A binder at this site on a four-helix bundle copper-binding protein from Rikenellaceae had to cover exposed hydrophobic side chains while accommodating the acidic and basic residues around them. All structures and binding outcomes described here were computed, and none was measured in an experiment.

The target sequence was: MIMEDNILSLLNSIYECQSACKYCFNACLEEERIDMMRRCIKRTVECAEICEHTASSLAYTGDFTHEVLSICIKACEECAAECRKHNHLHCMECAKSCSECAEACHDYMDEYRKIA

The starting design, a 76-residue minibinder, was: MSRALKRLIELYERVVKAIEEGEEIDPEEYEDLEVLYIAFRAIYYGEFKPGKNLTPEERELIERILRELQRLIRRR

Structure prediction before any mutation:
């Protein structure tokens, strides 16, 4: 076993967020009022892409992982804030997953700084 | 043609018409152009499948739309 439990837990949170963002993106494009979903569409696709890169950086112990985690936190927080503006189930679920991912990233970075 | 694709094309036509009638592309219109580009690209590459497979005619139409969207976005 090469990966520590806290990294595996963080990766699971990021993966769940990525999946929720992809699902929400697709659901937004199926909405009748796509014009009302424009910012949610943009936030979910960007967040999903950043989550994917962040998971890769963590898994490969990338040299820029802490910078990428900071970007991931920002993308997840902005995606959650946008999704909360909408009363669709897919938006509410995406917002929840993004908030949880941002919190997991924060907690991981806080623990790292305390130990380092 | 799927309902989602029809709605996207209708939105595209409305945004392009609004831009042609204006002197400048305003920030909201740029947001619409960006979102349309994201959506049509997702359909074209199969990242979003709003129905059955695209017909060759639908693929060609989407190609033309993507080229026009890139051109308009670059005018900013």
């Amino acid at each position: 076993m090469i990966m520590e439990d806290n990294i595996l837990s963080l990766l699971n949170s990021i993966y769940e967020c990525q999946s929720a963002c992809k699902y929400c993106f697709n659901a937004c494009l199926e909405e009748e009022r796509i014009d009302m979903m424009r910012r949610c569409i943009k936030r979910t696709v960007e967040c999903a892409e950043i989550c994917e890169h962040t998971a890769s950086s963590l898994a490969y112990t990338g040299d820029f992982t802490h910078e990428v985690l900071s970007i991931c936190i920002k993308a997840c927080e902005e995606c959650a804030a946008e999704c909360r503006k909408h009363n669709h189930l897919h938006c509410m679920e995406c917002a929840k997953s993004c908030s949880e991912c941002a919190e997991a990233c924060h907690d991981y970075m806080d623990e790292y700084r305390k130990i380092a | 043609m799927s309902r989602a694709l029809k709605r996207l094309i209708e939105l595209y036509e409305r945004v392009v018409k609004a831009i042609e009638e204006g002197e400048e592309i305003d920030p909201e219109e740029y947001e619409d152009l960006e979102v349309l580009y994201i959506a049509f690209r997702a359909i074209y590459y199969g990242e979003f499948k709003p129905g059955k497979n695209l017909t060759p005619e639908e693929r060609e139409l989407i190609e033309r739309i993507l080229r026009e969207l890139q051109r308009l976005i670059r005018r900013r």

The binder met the target through its first two helices and the loop after them. Each candidate carried substitutions in the working design, the best binder up to that point.

The first candidate combined E31R, D32Y and E34K in helix 2, where the original acids formed salt bridges with target Arg39, Arg38 and Lys42, respectively. The predicted result was a large loss in binding relative to the starting design. No reliable pose emerged, probably because the substitutions removed charge pairs and set positive charges against a basic patch.

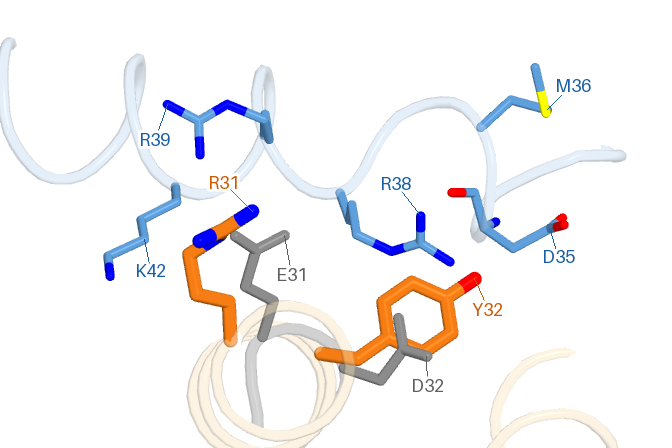
D32Y and E31R are overlaid on the earlier pose near target Arg38, Arg39 and Lys42, with old side chains gray, new ones orange and target residues blue. Here and below, any dashes link polar atoms that lie close in one sampled model; the description keeps to bonds found in a majority of the models.

A4R in helix 1 was paired with P50V in the loop. Ala4 had grazed target Leu29, Glu30 and Ile34, and Pro50 had grazed Glu30. Predicted affinity roughly equaled that of the starting design, which was retained. In a shifted pose, Arg4 formed a hydrogen bond to target Asn26 and a salt bridge with Glu30, gains perhaps offset by lost packing at binder Arg7 and Leu8.

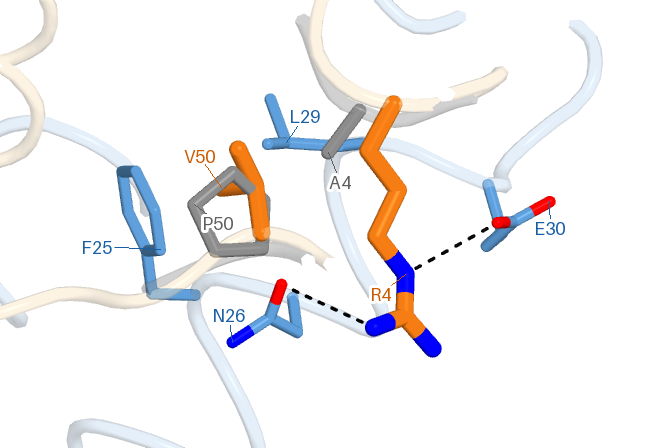
A4R and P50V are shown near target Asn26, Leu29 and Glu30, with the old binder overlaid on the new pose.

E47S and K49Q changed the loop, where Glu47 had brushed target Asn26 and Lys49 had no persistent partner. Predicted affinity increased, and this became the working design. The pose shifted, with a backbone hydrogen bond linking Ser47 to target Lys22 and a hydrogen bond linking Gln49 to target Asn26. Neutral polar residues may have seated the loop better, though neither substitution was tested alone.

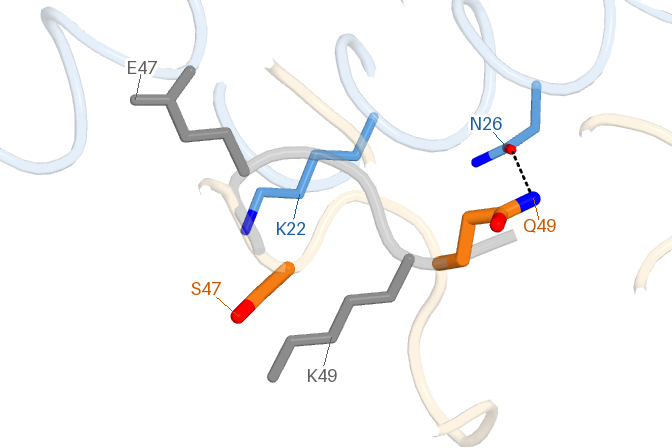
E47S and K49Q are shown near target Lys22 and Asn26, with the old binder overlaid on the new pose.

L11V, A39L and F48L came together. Leu11 in helix 1 had rested on target Ile34, Ala39 in helix 2 on Phe25, and the loop's Phe48 across Lys22, Phe25, Val45, Ala48 and Glu49. In the model, the trio left the binder far worse at binding, with no dependable pose. Reshaping several hydrophobic contacts at once probably spoiled the fit.

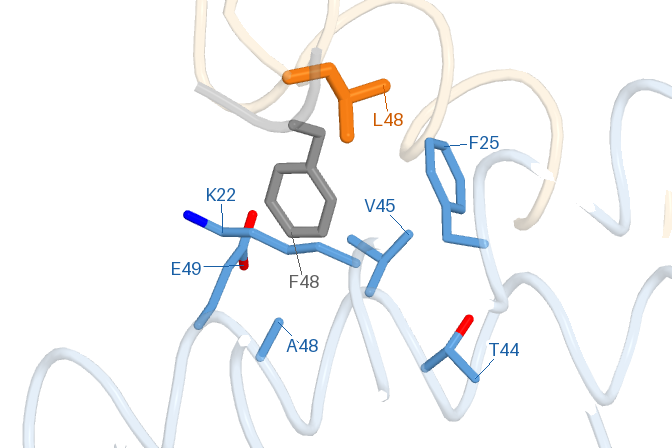
F48L is shown among target Lys22, Phe25, Val45 and Ala48.

A4R was tried alone, replacing an alanine that now lay against target Leu29. Its computed effect on binding was strongly unfavorable. Arg4 reached target Asn26 and Leu29 and paired with Glu30, while binder Arg3 lost its packing there. The arginines may have competed in this pose, although the contacts hardly explained so large a loss.

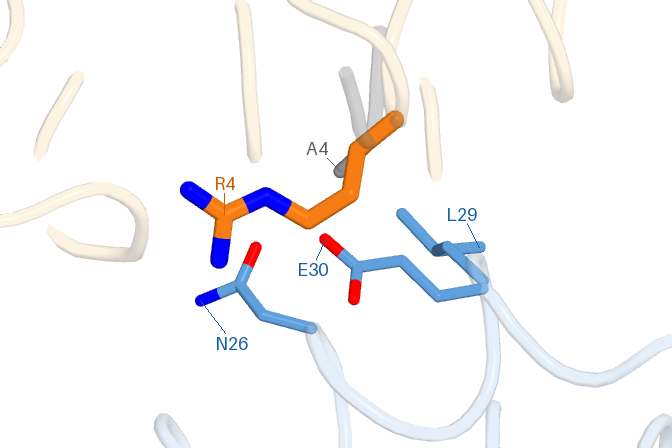
A4R is shown beside target Asn26, Leu29 and Glu30.

P50V alone replaced a loop proline that had no lasting target contact. All told, the candidate was predicted to bind more weakly. Val50 settled against target Asn26, but binder Phe48 and Gln49 lost their hydrogen bonds to that residue, apparently a poor trade in this version of the loop.

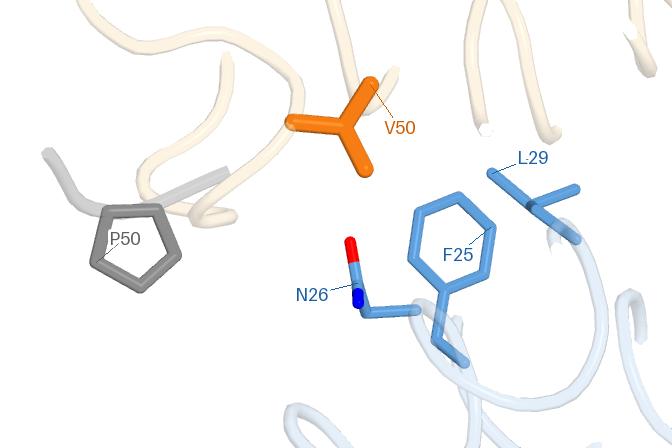
P50V is shown near target Phe25, Asn26 and Leu29, with the old binder overlaid on the new pose.

A4G and V35K replaced the alanine on target Leu29 and a helix 2 valine lying against target Arg38 and Ile41. The prediction was a large loss in binding. The binder could not be placed reliably. Lysine may have been repelled by target Arg38, and glycine may have loosened helix 1.

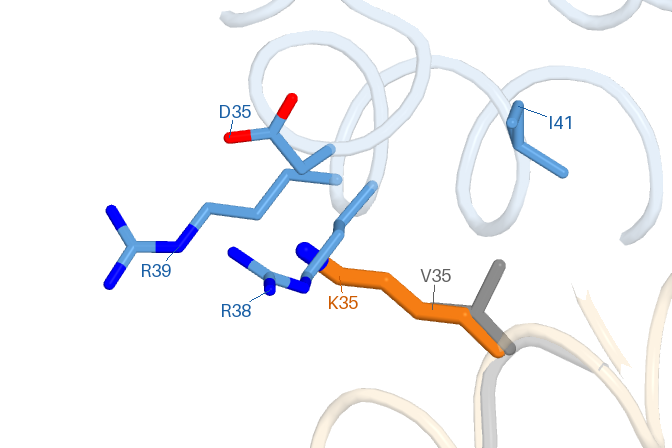
V35K is overlaid on the earlier pose near target Arg38, Arg39 and Ile41.

I38F, F48M and R59E were combined. Ile38 in helix 2 had touched target Lys42 and Val45, Phe48 had covered the patch around target Phe25, and Arg59 in helix 3 had no regular contact. Predicted affinity trailed that of the working design. Phe38 added target Glu46, Met48 kept most of the patch but lost target Glu49 and the backbone bond to Asn26, and Glu59 stayed uninvolved. No single cause could be separated.

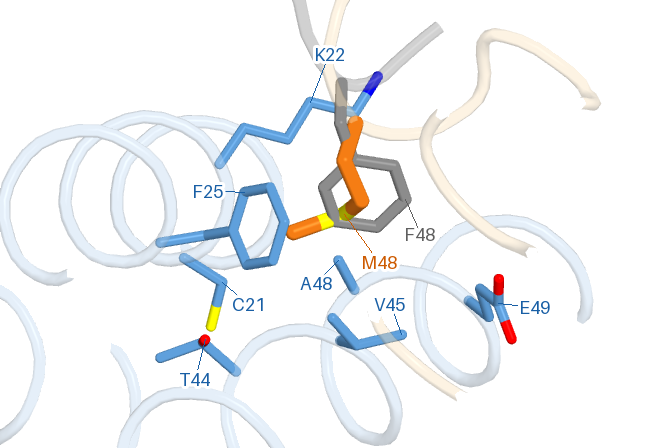
F48M is shown among target Lys22, Phe25, Val45 and Glu49.

R7F, A39M and R41H followed. Arg7 in helix 1 had hydrogen-bonded to the backbone of target Glu30 and Glu31, while in helix 2 Ala39 had touched target Phe25 and Arg41 had paired with Glu49. Computed affinity decreased sharply, and no trustworthy pose remained. Lost polar contacts and crowding at target Phe25 were both plausible causes.

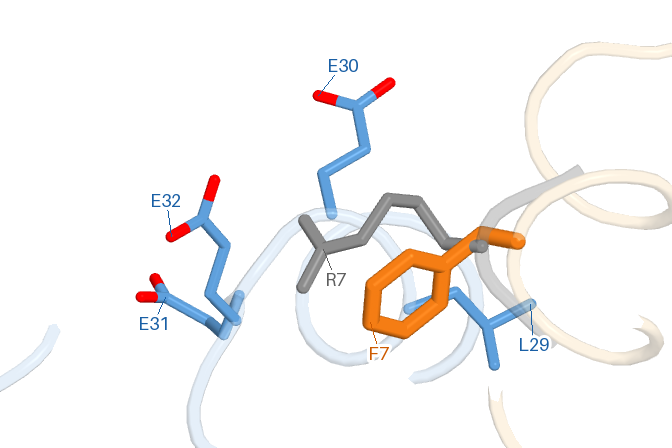
R7F is shown beside target Leu29, Glu30, Glu31 and Glu32.

V35A shortened the valine against target Arg38 and Ile41. In the model, this left the binder worse at binding. Ala35 reached only Arg38, and binder Ser47 lost its backbone bond to target Lys22, so a sparser interface was the likely cost.

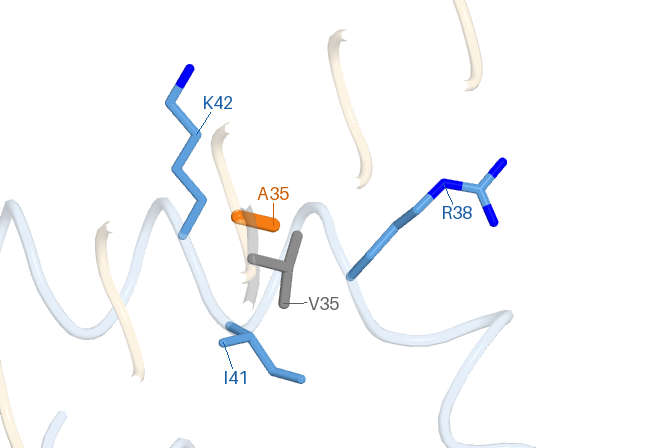
V35A is shown near target Arg38, Ile41 and Lys42.

L11Y, V35A and F48M together altered the residues covering target Ile34, the Arg38 and Ile41 pair, and the Phe25 patch, respectively. The predicted effect on binding was favorable, and all three entered the working design. Tyr11 spanned target Ile34 and Asp35, Ala35 and Met48 touched less than their predecessors, and binder Arg7 gained contacts with target Leu29 and Ile34. The tyrosine's reach may have helped, but its contribution was not isolated.

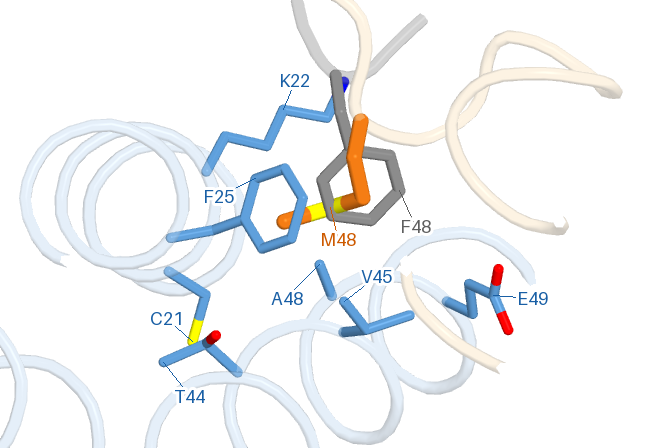
F48M is shown against target Lys22, Phe25, Val45 and Ala48.

D32H replaced an aspartate salt-bridged to target Arg38. Overall, the candidate was predicted to bind about as well as the working design, and Asp32 stayed. His32 lay against target Asp35 and Arg38, while binder Glu31 picked up a salt bridge to that arginine, possibly compensating.

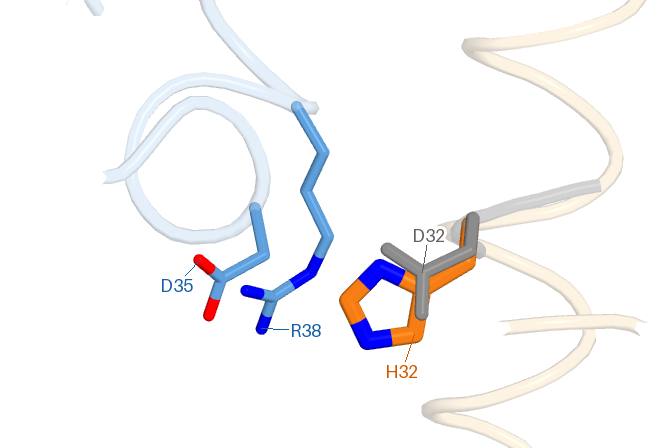
D32H is shown beside target Asp35 and Arg38.

P50V was tried on the current working design, whose proline only skimmed target Asn26. The result was a predicted gain in binding, and the substitution was carried forward. Val50 itself made only faint contacts, but binder Gln49 gained a backbone hydrogen bond with target Asn26, and binder Ala4 returned to target Leu29. Given its earlier loss, valine probably acted indirectly, in a way that depended on the surrounding sequence.

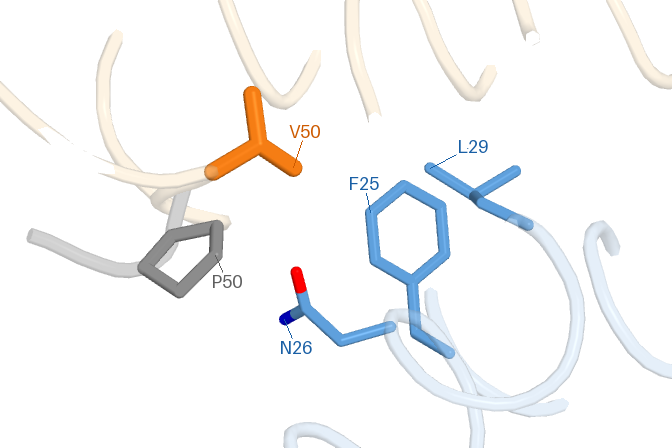
P50V is shown beside target Phe25, Asn26 and Leu29, with the old binder overlaid on the new pose.

A39L enlarged the alanine facing target Phe25. Modelled affinity fell far below that of the working design. Leu39 touched target Phe25 and Ile41, but binder Ala42 came off target Val45. The extra bulk may have propped helix 2 away, consistent with the earlier candidates carrying leucine or methionine here.

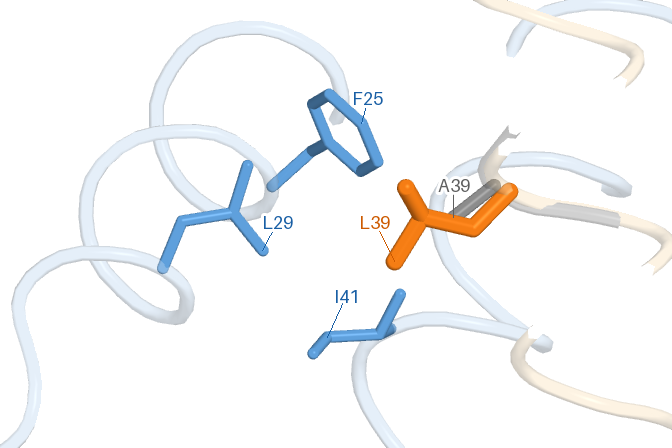
A39L is shown among target Phe25, Leu29 and Ile41.

R3N, A4Y and Y11W changed helix 1, where Arg3 had paired with target Glu30, Ala4 had touched Leu29, and Tyr11 had covered Ile34 and Asp35. Predicted affinity decreased greatly. Trp11 extended to target Arg38 and Ile41 and Tyr4 stayed on Leu29, but Asn3 scarcely reached Glu30. The lost salt bridge or the added bulk could have been responsible.

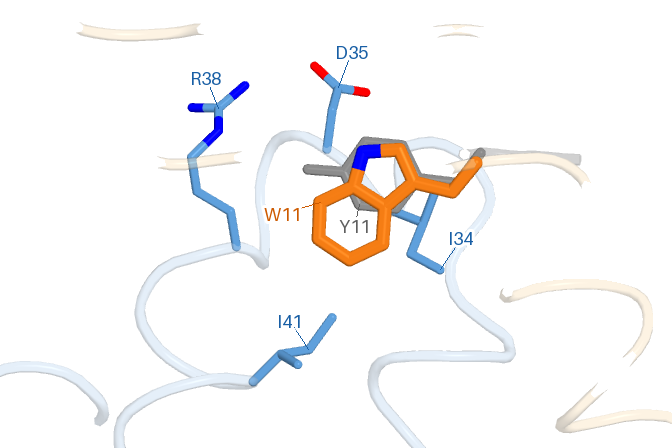
Y11W is shown near target Ile34, Asp35, Arg38 and Ile41.

R7F alone replaced the arginine that lay on target Glu30 and hydrogen-bonded to the backbone of target Leu29 and Glu31. In the model, binding became far worse. Phe7 still touched Glu30, but its ring could not donate hydrogen bonds, which likely explained much of the loss. Binder Arg3 also lost its salt bridge.

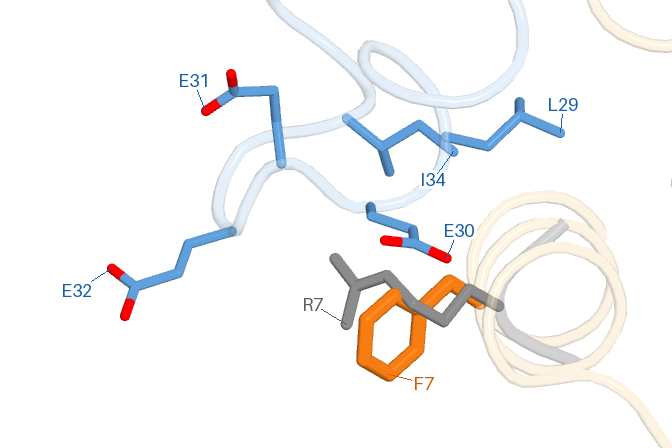
R7F is shown near target Leu29, Glu30, Glu31 and Ile34.

E28Y replaced a helix 2 glutamate paired with target Arg38. Its computed effect on binding was essentially null, and Glu28 was kept. Tyr28 hardly reached the arginine, suggesting that this salt bridge was dispensable while neighboring binder acids remained.

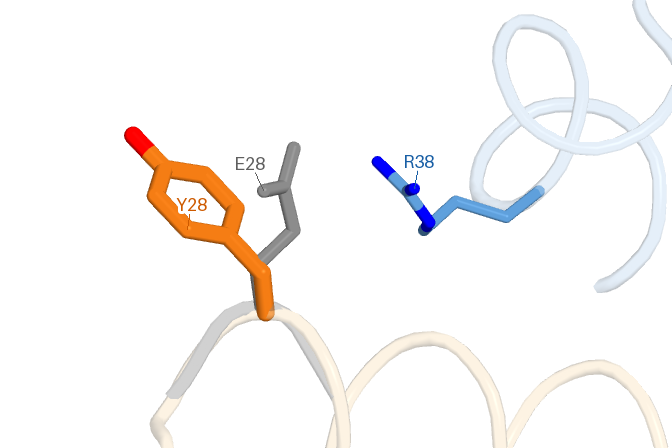
E28Y is shown beside target Arg38.

A4V, Y11E and A42E were combined. Ala4 had touched target Leu29, Tyr11 had covered Ile34 and Asp35, and Ala42 in helix 2 had rested on Val45. All told, the candidate was predicted to bind much more weakly. Val4 kept its contact, Glu11 touched only target Asp35, and Glu42 lay on target Phe25 near Glu49. Placing acids beside acids probably contributed.

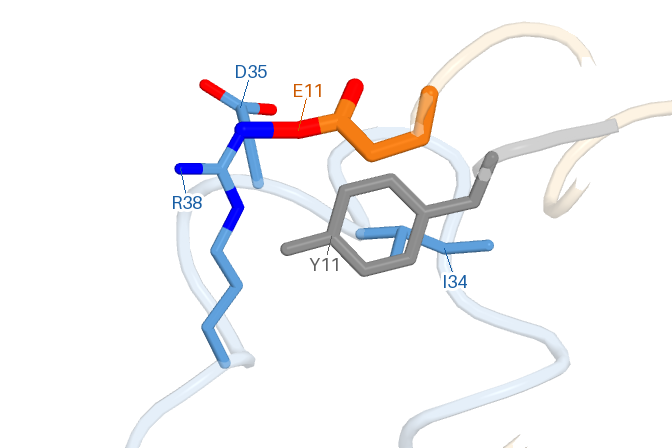
Y11E is shown near target Ile34, Asp35 and Arg38.

The best design overall carried L11Y, V35A, E47S, F48M, K49Q and P50V. It was predicted to bind far better than the start, with a confidently modelled interface.

Its sequence was: MSRALKRLIEYYERVVKAIEEGEEIDPEEYEDLEALYIAFRAIYYGSMQVGKNLTPEERELIERILRELQRLIRRR

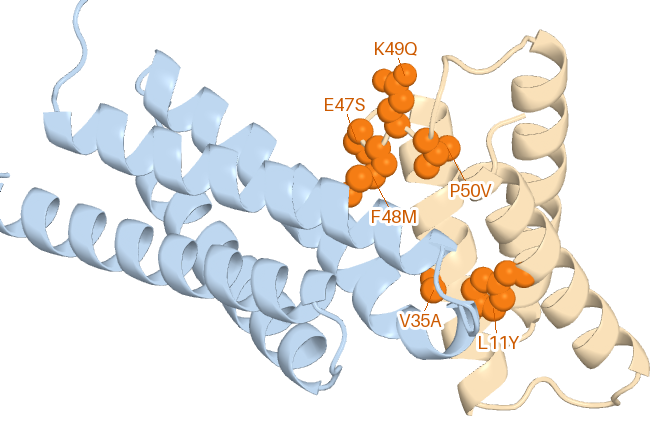
The final complex is shown with the target pale blue, the binder pale orange and side chains that differ from the start as orange spheres.

The predictions favored a binder with arginine at position 7 to hydrogen-bond to the target backbone and a small residue at 39 against target Phe25, both supported by single substitutions. Alanine at 4 also suited target Leu29. Evidence from combined substitutions supported binder Arg3 opposite target Glu30, Tyr11 over target Ile34 and Asp35, and neutral polar residues at 47 and 49. Binder Ile38, Ala42 and Met48 covered the hydrophobic surface around target Val45. Acids on helix 2 appeared to suit target Arg38, Arg39 and Lys42, although binder Glu28 or Asp32 could each be replaced, while Ala35 and Val50 were favored only in particular sequence backgrounds. The predictions argued against bulk at position 39, an aromatic ring at 7, and charges facing like charges on the target.